User: The target is the bacterial thiamine biosynthesis protein ThiS.

Target sequence: MDLFVNGVKETAEPCTIDQLVARKGLAPGALVVELNQQIIKQEQWSITPLKDGDRLELLSFVGGG

Starting antibody Fv, numbered sequentially along each chain: VH: QVQLVQSGAEVKKPGSSVKVSCKASGGSIRYYAISWVRQAPGQGLEWMGWIIPIADRTNYAQKFQGRVIITADESSNTAYMELNSLKSEDTAVYYCAKYSIKRIDFTRPPDNYDELIWGQGTMVTVSS VL: DIVLTQTPLSLPVSLGDQASISCRSSQSLLRSDGNNYLHWYLQKPGQSPKLLIYKASNRLSGVPDRFSGSGSGTDFTLKISRVEAEDLGVYFCSQEGEDASLTFGAGTKLELK

Predicted structure:
Amino acid sequence: MDLFVNGVKETAEPCTIDQLVARKGLAPGALVVELNQQIIKQEQWSITPLKDGDRLELLSFVGGG
Amino acid sequence: QVQLVQSGAEVKKPGSSVKVSCKASGGSIRYYAISWVRQAPGQGLEWMGWIIPIADRTNYAQKFQGRVIITADESSNTAYMELNSLKSEDTAVYYCAKYSIKRIDFTRPPDNYDELIWGQGTMVTVSS
Amino acid sequence: DIVLTQTPLSLPVSLGDQASISCRSSQSLLRSDGNNYLHWYLQKPGQSPKLLIYKASNRLSGVPDRFSGSGSGTDFTLKISRVEAEDLGVYFCSQEGEDASLTFGAGTKLELK
Repeated sequence: MDLFVNGVKETAEPCTIDQLVARKGLAPGALVVELNQQIIKQEQWSITPLKDGDRLELLSFVGGG
Repeated sequence: QVQLVQSGAEVKKPGSSVKVSCKASGGSIRYYAISWVRQAPGQGLEWMGWIIPIADRTNYAQKFQGRVIITADESSNTAYMELNSLKSEDTAVYYCAKYSIKRIDFTRPPDNYDELIWGQGTMVTVSS
Repeated sequence: DIVLTQTPLSLPVSLGDQASISCRSSQSLLRSDGNNYLHWYLQKPGQSPKLLIYKASNRLSGVPDRFSGSGSGTDFTLKISRVEAEDLGVYFCSQEGEDASLTFGAGTKLELK
């Protein structure tokens, strides 16, 4: 499937948000995820599947992370 | 310019609670991480926790887990820290401080850093 | 929990002296991105802390070049090449966890002899 992550297209195997975060080596504790302009709370990442054409914004604390 | 203005000094009795406010101007609190840090007289700094309003998420230092409640009110652009079951050891200046939340740049290592913006501090005195 | 140990706790100086402050961490602060998440703050009397050095060695904009930070892993140093009156106060090192939690050292008071 094709995703847009922080405005950049990438090809990924089917996964959930938490699996994508882990594949990118990101620490979840200070990470904010926006999926298709909606903030997805951390407790929902493991039950949120990604689909072709999804747009993710991965945000963190500047200066903190 | 972003500024954080805190509520005034308070004198409290042991066993009571205090709620300190931290009002932001120059930006929306929704897009900040607001940390709370305290400093007892003549002593060092102690992190208490933070809130990320956009993600509806808090993180508390283990020492304060169960006694501290950090909240944000986006309509008033104000963060709050409530500390319960006060003891004399809780006498301190309480600071709020903010970080911005920004997009991760995967094409290069992070090479910039926002300075923490600190409130002016709120003295809380716990005495009989 | 990570413990930061600063030495010395008090550092008497004359103006123009070189000053050196140590911060030692109980665990490595070097992350997989190659950065050490160790920061240096100055707190002047009656003021909130101000950041000087982030990620061990990076001066914040507006911080004079007489301040330098060094070190990696567990051992870090802040140096001031020529102390000026405006440099007096308490210096704190801090570490930043992956969850943006903070730990502070006990502080080093830089004061006139």

All structures and binding effects here are computed, not measured.

Should heavy-chain I54L/I101L/D111S be considered a gain-of-binding candidate?

Advisor: Yes, it is predicted to gain binding and becomes the best design so far. In CDR-H3, Leu101 keeps isoleucine's contacts with the target's Leu59 and Phe61 and adds Val32 and Ser60, perhaps fitting this largely hydrophobic patch better. Leu54 in CDR-H2 still meets target Ile39, while position 111 makes no lasting contact. No single replacement can take the credit.

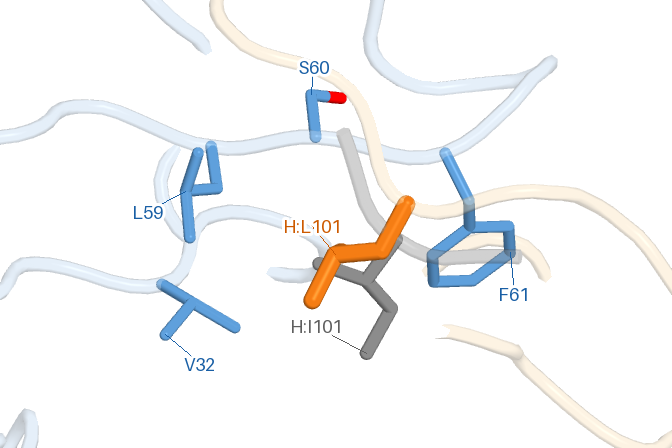
Heavy-chain I101L by the target's Val32, Leu59, Ser60 and Phe61, with the old side chain gray, the new orange and the target blue. Dashes in these pictures mark polar contacts in a single prediction; the text counts only contacts that most of the models share.

User: Is heavy-chain L101F/R103Y/Y113W predicted to strengthen or weaken binding?

Advisor: It is predicted to weaken it. Phe101 touches the same residues as leucine, but Tyr103 gives up arginine's salt bridge to target Glu57 and hydrogen bond to the Asn6 backbone. Trp113 loses a hydrogen bond to the target's Val62 backbone. Added aromatic bulk apparently cannot repay these polar losses.

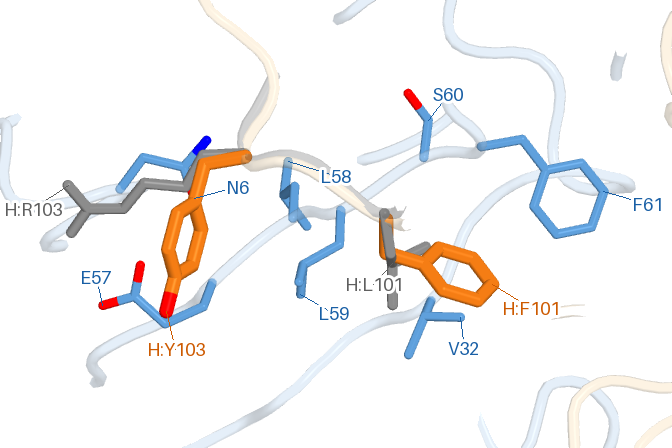
Heavy-chain L101F/R103Y near the target's Asn6, Glu57, Leu59 and Phe61.

User: Does heavy-chain K102F/I104A/Y113R show enhanced affinity over the best design so far?

Advisor: No, predicted affinity is diminished. Phe102 keeps the backbone hydrogen bond to target Ser60 and adds packing, but the small Ala104 loses contact with target Ser60 and Asn6. Arg113 only grazes target Val62, which tyrosine both rested against and hydrogen-bonded. Either loss could contribute.

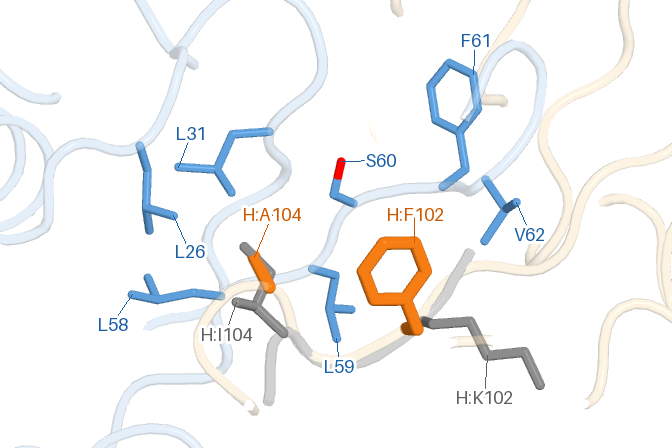
Heavy-chain K102F/I104A near the target's Leu26, Leu58, Ser60 and Val62.

User: How does heavy-chain R103Q/I104L with light-chain D99Q compare in affinity?

Advisor: It is predicted to fall short. Leu104 preserves isoleucine's contacts, but neutral Gln103 trades the salt bridge to target Glu57 for a hydrogen bond and no longer bonds to the Asn6 backbone. In CDR-L3, Gln99 loosens contact with target Gly29. The missing positive charge is one plausible cause.

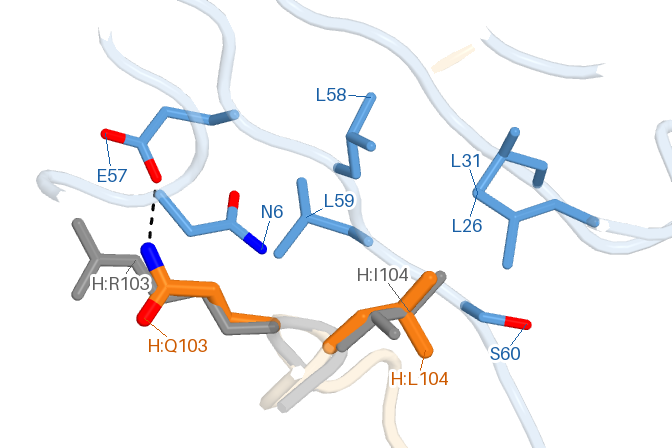
Heavy-chain R103Q/I104L near the target's Asn6, Leu26, Glu57 and Leu58.

User: Would light-chain G97A count as a gain-of-binding replacement?

Advisor: No, the predicted effect is neutral, so it is not kept. Neither glycine nor alanine at this CDR-L3 position steadily touches the target.

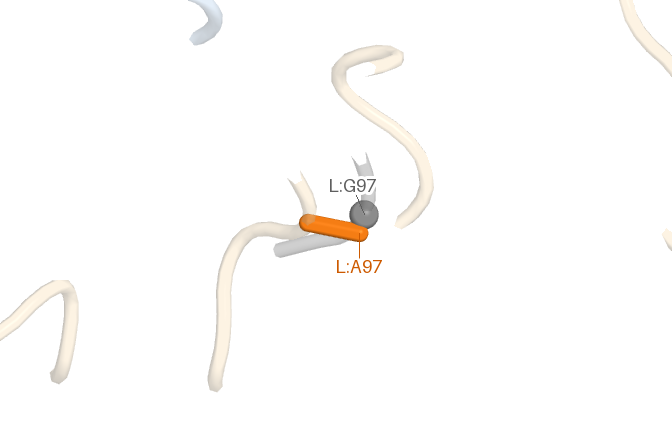
Light-chain G97A, with no target residue close enough to draw.

User: Is heavy-chain L54G/S100A/R103I expected to strengthen or weaken binding?

Advisor: It is expected to weaken it. Gly54 has no side chain to lay against target Ile39. Ile103 still touches target Asn6 and Leu59 but cannot form arginine's salt bridge or side-chain hydrogen bond. Position 100 stays marginal, so the other replacements are likelier causes.

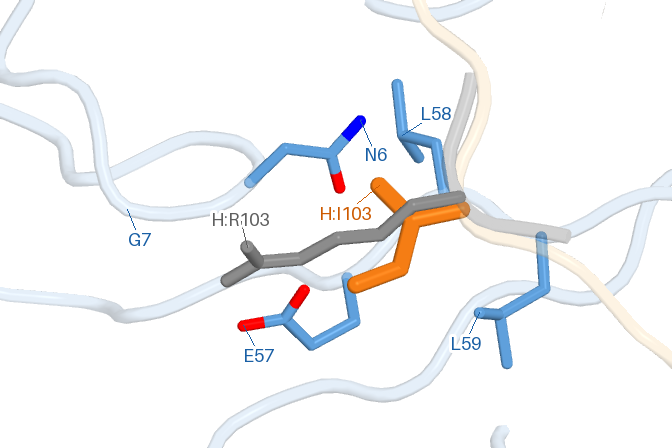
Heavy-chain R103I near the target's Asn6, Glu57 and Leu59.

User: Does heavy-chain I52V/L101Q/K102Y enhance affinity?

Advisor: No, predicted affinity is greatly diminished. Val52 in CDR-H2 loses target Val32, and polar Gln101 gives up leucine's packing, merely brushing target Ser60 and Phe61. Tyr102 keeps its backbone bond and adds contacts. Stripping hydrophobic cover from the target's Val32 and Leu59 may explain the drop.

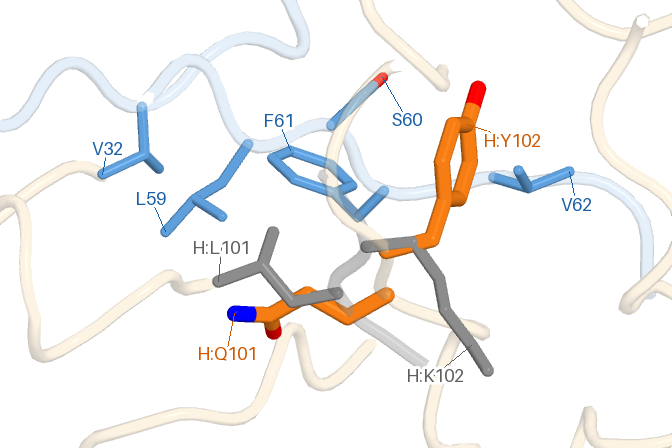
Heavy-chain L101Q/K102Y near the target's Val32, Leu59, Ser60 and Phe61.

User: How does heavy-chain P109R compare with the best design so far?

Advisor: It matches it closely in predicted affinity and is not kept. This CDR-H3 position has no steady target contact as proline or arginine, so the new charge finds no partner there.

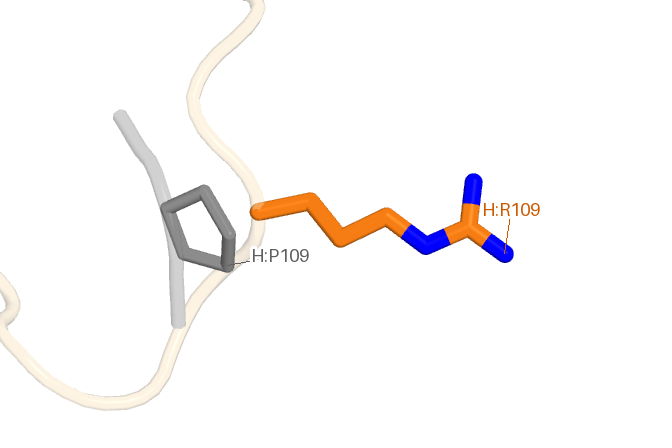
Heavy-chain P109R, with no target residue close enough to draw.

User: Is heavy-chain I52V alone a gain-of-binding replacement?

Advisor: No, it is predicted to be neutral and is left out. The shorter valine loses target Val32 but keeps Phe61. This suggests the earlier large drop involves L101Q or K102Y, alone or in combination.

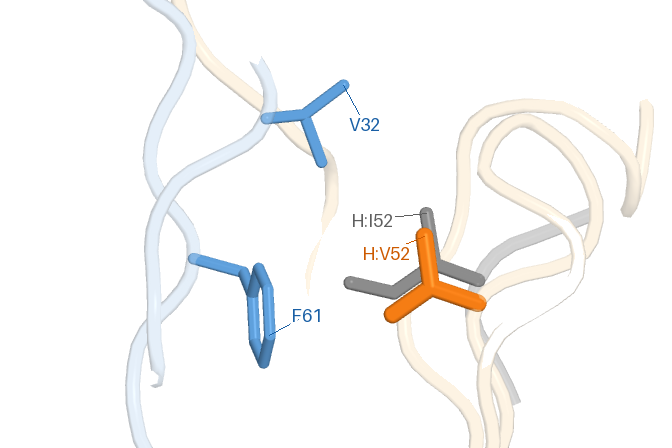
Heavy-chain I52V beside the target's Val32 and Phe61.

User: Is heavy-chain L54Y/S100D with light-chain G97A predicted to strengthen or weaken binding?

Advisor: It is predicted to strengthen it, and all three replacements carry forward. Tyr54 keeps leucine's contact with target Ile39, reaches Val32 and hydrogen-bonds to Glu34. A ring tipped with a hydroxyl suits a hydrophobic patch bordered by an acid. Asp100 only skims the target, and Ala97, neutral by itself, still makes no steady contact.

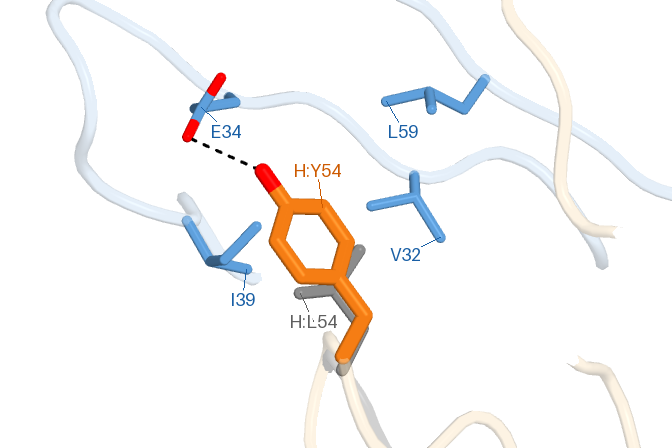
Heavy-chain L54Y near the target's Val32, Glu34, Ile39 and Leu59.

User: Does heavy-chain D100E/I104M/F106P show enhanced affinity over that design?

Advisor: No, modelled affinity is diminished. Met104 keeps its backbone bonds but shifts its packing from the target's Leu26 and Leu58 toward Leu31. Pro106 retains only target Leu26, losing Lys24 and Leu58, while Glu100 stays peripheral. Thinner coverage of these leucines, or proline's constraint on CDR-H3, could be responsible.

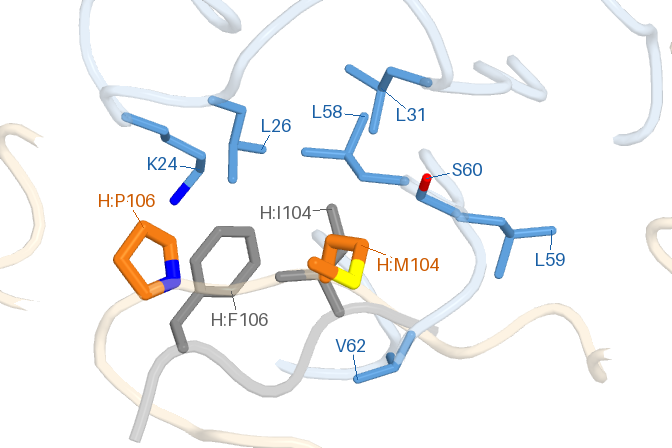
Heavy-chain I104M/F106P near the target's Lys24, Leu26, Leu31 and Leu58.

User: How does heavy-chain D100A compare in affinity?

Advisor: It is predicted to fall short. Both residues only brush the target around Ser60 and Phe61, so contacts do not explain the result. Aspartate may help shape CDR-H3.

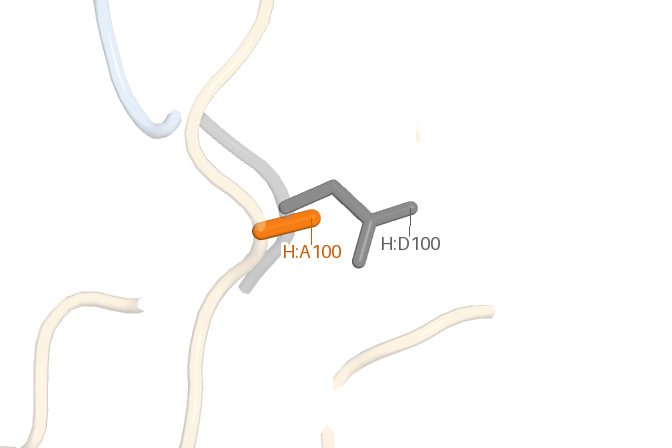
Heavy-chain D100A, with no target residue close enough to draw.

User: Should heavy-chain R57E/Y99G/Y113N be considered a gain-of-binding candidate?

Advisor: No, it is predicted to lose binding. Arg57 in CDR-H2 donates hydrogen bonds to the target's Gly29 and Leu31 backbone; glutamate cannot, and lies against target Lys41 instead. Gly99 and Asn113 also give up the tyrosines' contacts along the target's Phe61 to Gly63. The costs cannot be separated.

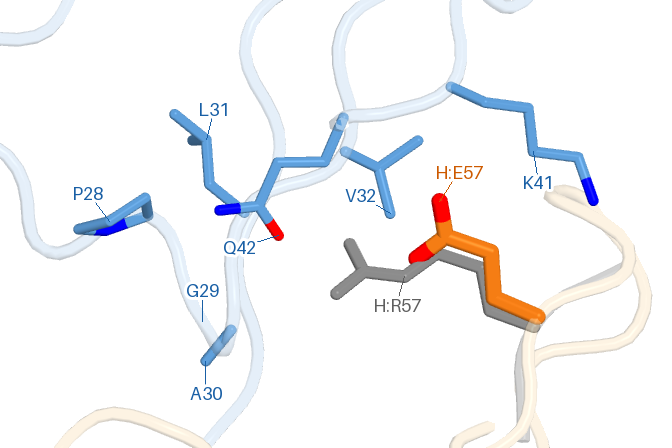
Heavy-chain R57E near the target's Gly29, Leu31, Lys41 and Gln42.

User: Is heavy-chain P110L expected to strengthen or weaken binding?

Advisor: Neither; predicted binding stays about the same, and proline remains. Leucine creates a contact from CDR-H3 to the target's terminal Gly65, but a probably mobile glycine offers little surface to bury.

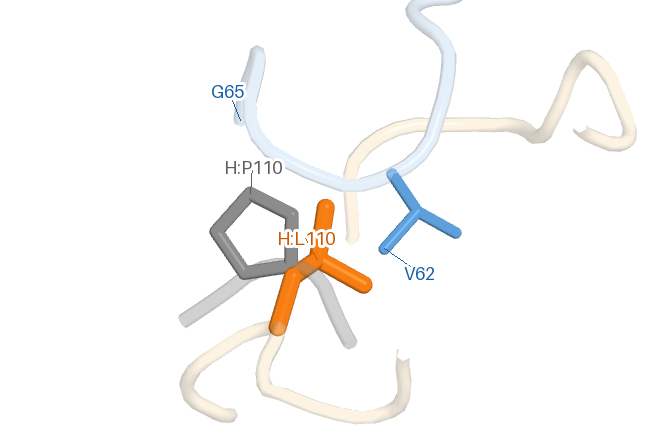
Heavy-chain P110L near the target's Val62 and Gly65.

User: Does heavy-chain F106L enhance affinity?

Advisor: No, predicted affinity is comparable, and phenylalanine stays. Leu106 keeps target Lys24 but loses Leu26 and Leu58. The ring's wider reach seems dispensable, perhaps because heavy-chain Ile104 also covers those leucines.

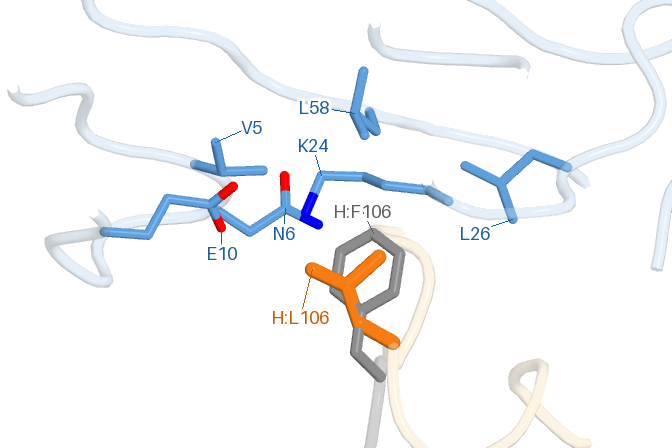
Heavy-chain F106L near the target's Lys24, Leu26 and Leu58.

User: How does heavy-chain Y54T compare with the best design so far?

Advisor: It falls short in predicted affinity. Threonine has a hydroxyl too, but lacks tyrosine's reach: it loses the target's Glu34 and Val32 and scarcely meets Ile39. This single replacement supports a real role for Tyr54 in the model, without separating ring from hydrogen bond.

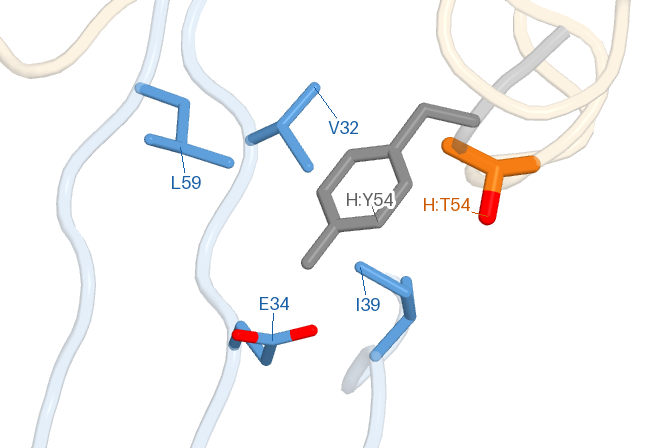
Heavy-chain Y54T near the target's Val32, Glu34, Ile39 and Leu59.

User: Is heavy-chain L101N/I104A with light-chain E98K a gain-of-binding candidate?

Advisor: No, it is predicted to lose binding heavily. No reliable bound arrangement emerges, so the new contacts are unknown. The replacements remove Leu101 from the target's Val32 and Leu59, trim Ile104 beside target Leu26 and Leu58, and reverse a CDR-L3 charge next to target Ala27. Losing both hydrophobic anchors together is a plausible cause.

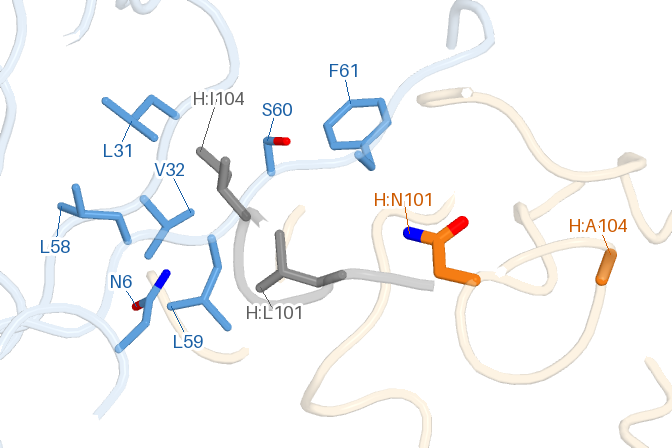
Heavy-chain L101N/I104A laid onto the earlier design's pose, near the target's Val32, Leu58, Leu59 and Phe61.

User: Is light-chain A100G predicted to strengthen or weaken binding?

Advisor: It is predicted to strengthen it and is kept. Alanine in CDR-L3 rests against target Phe61, whereas glycine only grazes Ala30, Phe61 and Val62. Meanwhile heavy-chain Trp50 gains target Ala30, and heavy-chain Tyr54 and Arg103 gain Leu59, although heavy-chain Tyr99 loses Val62. Removing the methyl group may let neighboring loops settle better.

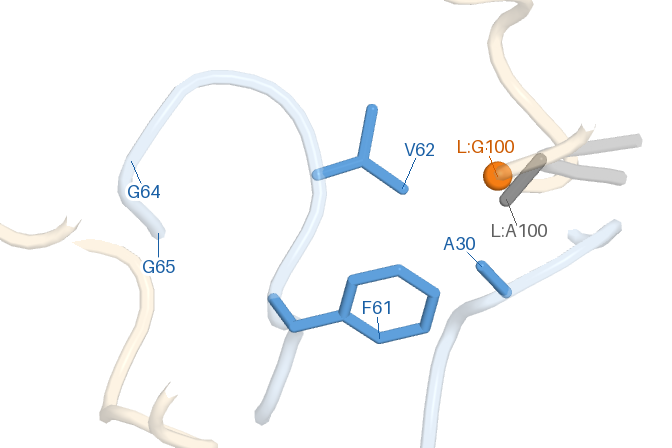
Light-chain A100G near the target's Ala30, Phe61 and Val62.

User: Which design is best overall?

Advisor: The one carrying heavy-chain I54Y/S100D/I101L/D111S and light-chain G97A/A100G. It is predicted to bind far better than the start, with a confidently modelled interface.

Final sequence: VH: QVQLVQSGAEVKKPGSSVKVSCKASGGSIRYYAISWVRQAPGQGLEWMGWIIPYADRTNYAQKFQGRVIITADESSNTAYMELNSLKSEDTAVYYCAKYDLKRIDFTRPPSNYDELIWGQGTMVTVSS VL: DIVLTQTPLSLPVSLGDQASISCRSSQSLLRSDGNNYLHWYLQKPGQSPKLLIYKASNRLSGVPDRFSGSGSGTDFTLKISRVEAEDLGVYFCSQEAEDGSLTFGAGTKLELK

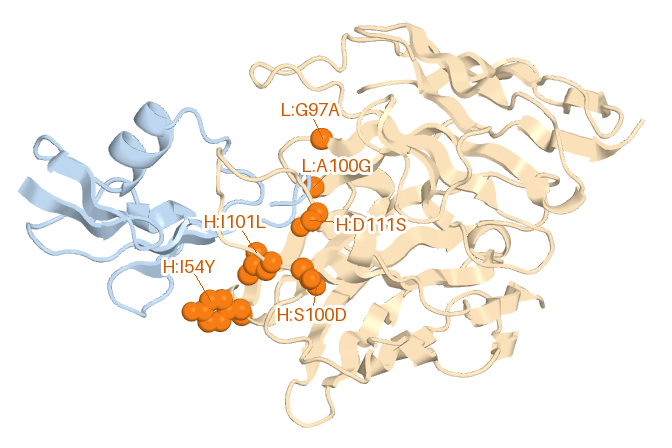
The final complex, with the target pale blue, the binder pale orange and side chains that differ from the start as orange spheres.

User: What does this target want from a binder?

Advisor: The predictions favor a CDR-H3 that pairs backbone to backbone with the target's Leu58 and Ser60, through heavy-chain positions 104 and 102. Around that pairing, they favor aliphatic heavy-chain Leu101 and Ile104 over the target's leucines, and a positive Arg103 reaching target Glu57 and Asn6. Much of this evidence comes from combined replacements.

Single replacements support heavy-chain Tyr54, spanning the target's Ile39 and Glu34, heavy-chain Asp100, for reasons contacts do not reveal, and light-chain Gly100, beside target Phe61. Heavy-chain Arg57 bonding to the target's backbone around Gly29, Tyr99 on target Phe61 and Tyr113 along the glycine tail also appear worth keeping.

On the heavy chain, the predictions argue against small side chains at 54 or 104, polar ones at 101, and losing the charge at 103. The conservative replacements at 52 and 106, and those at peripheral 109 and 110, bring no predicted benefit.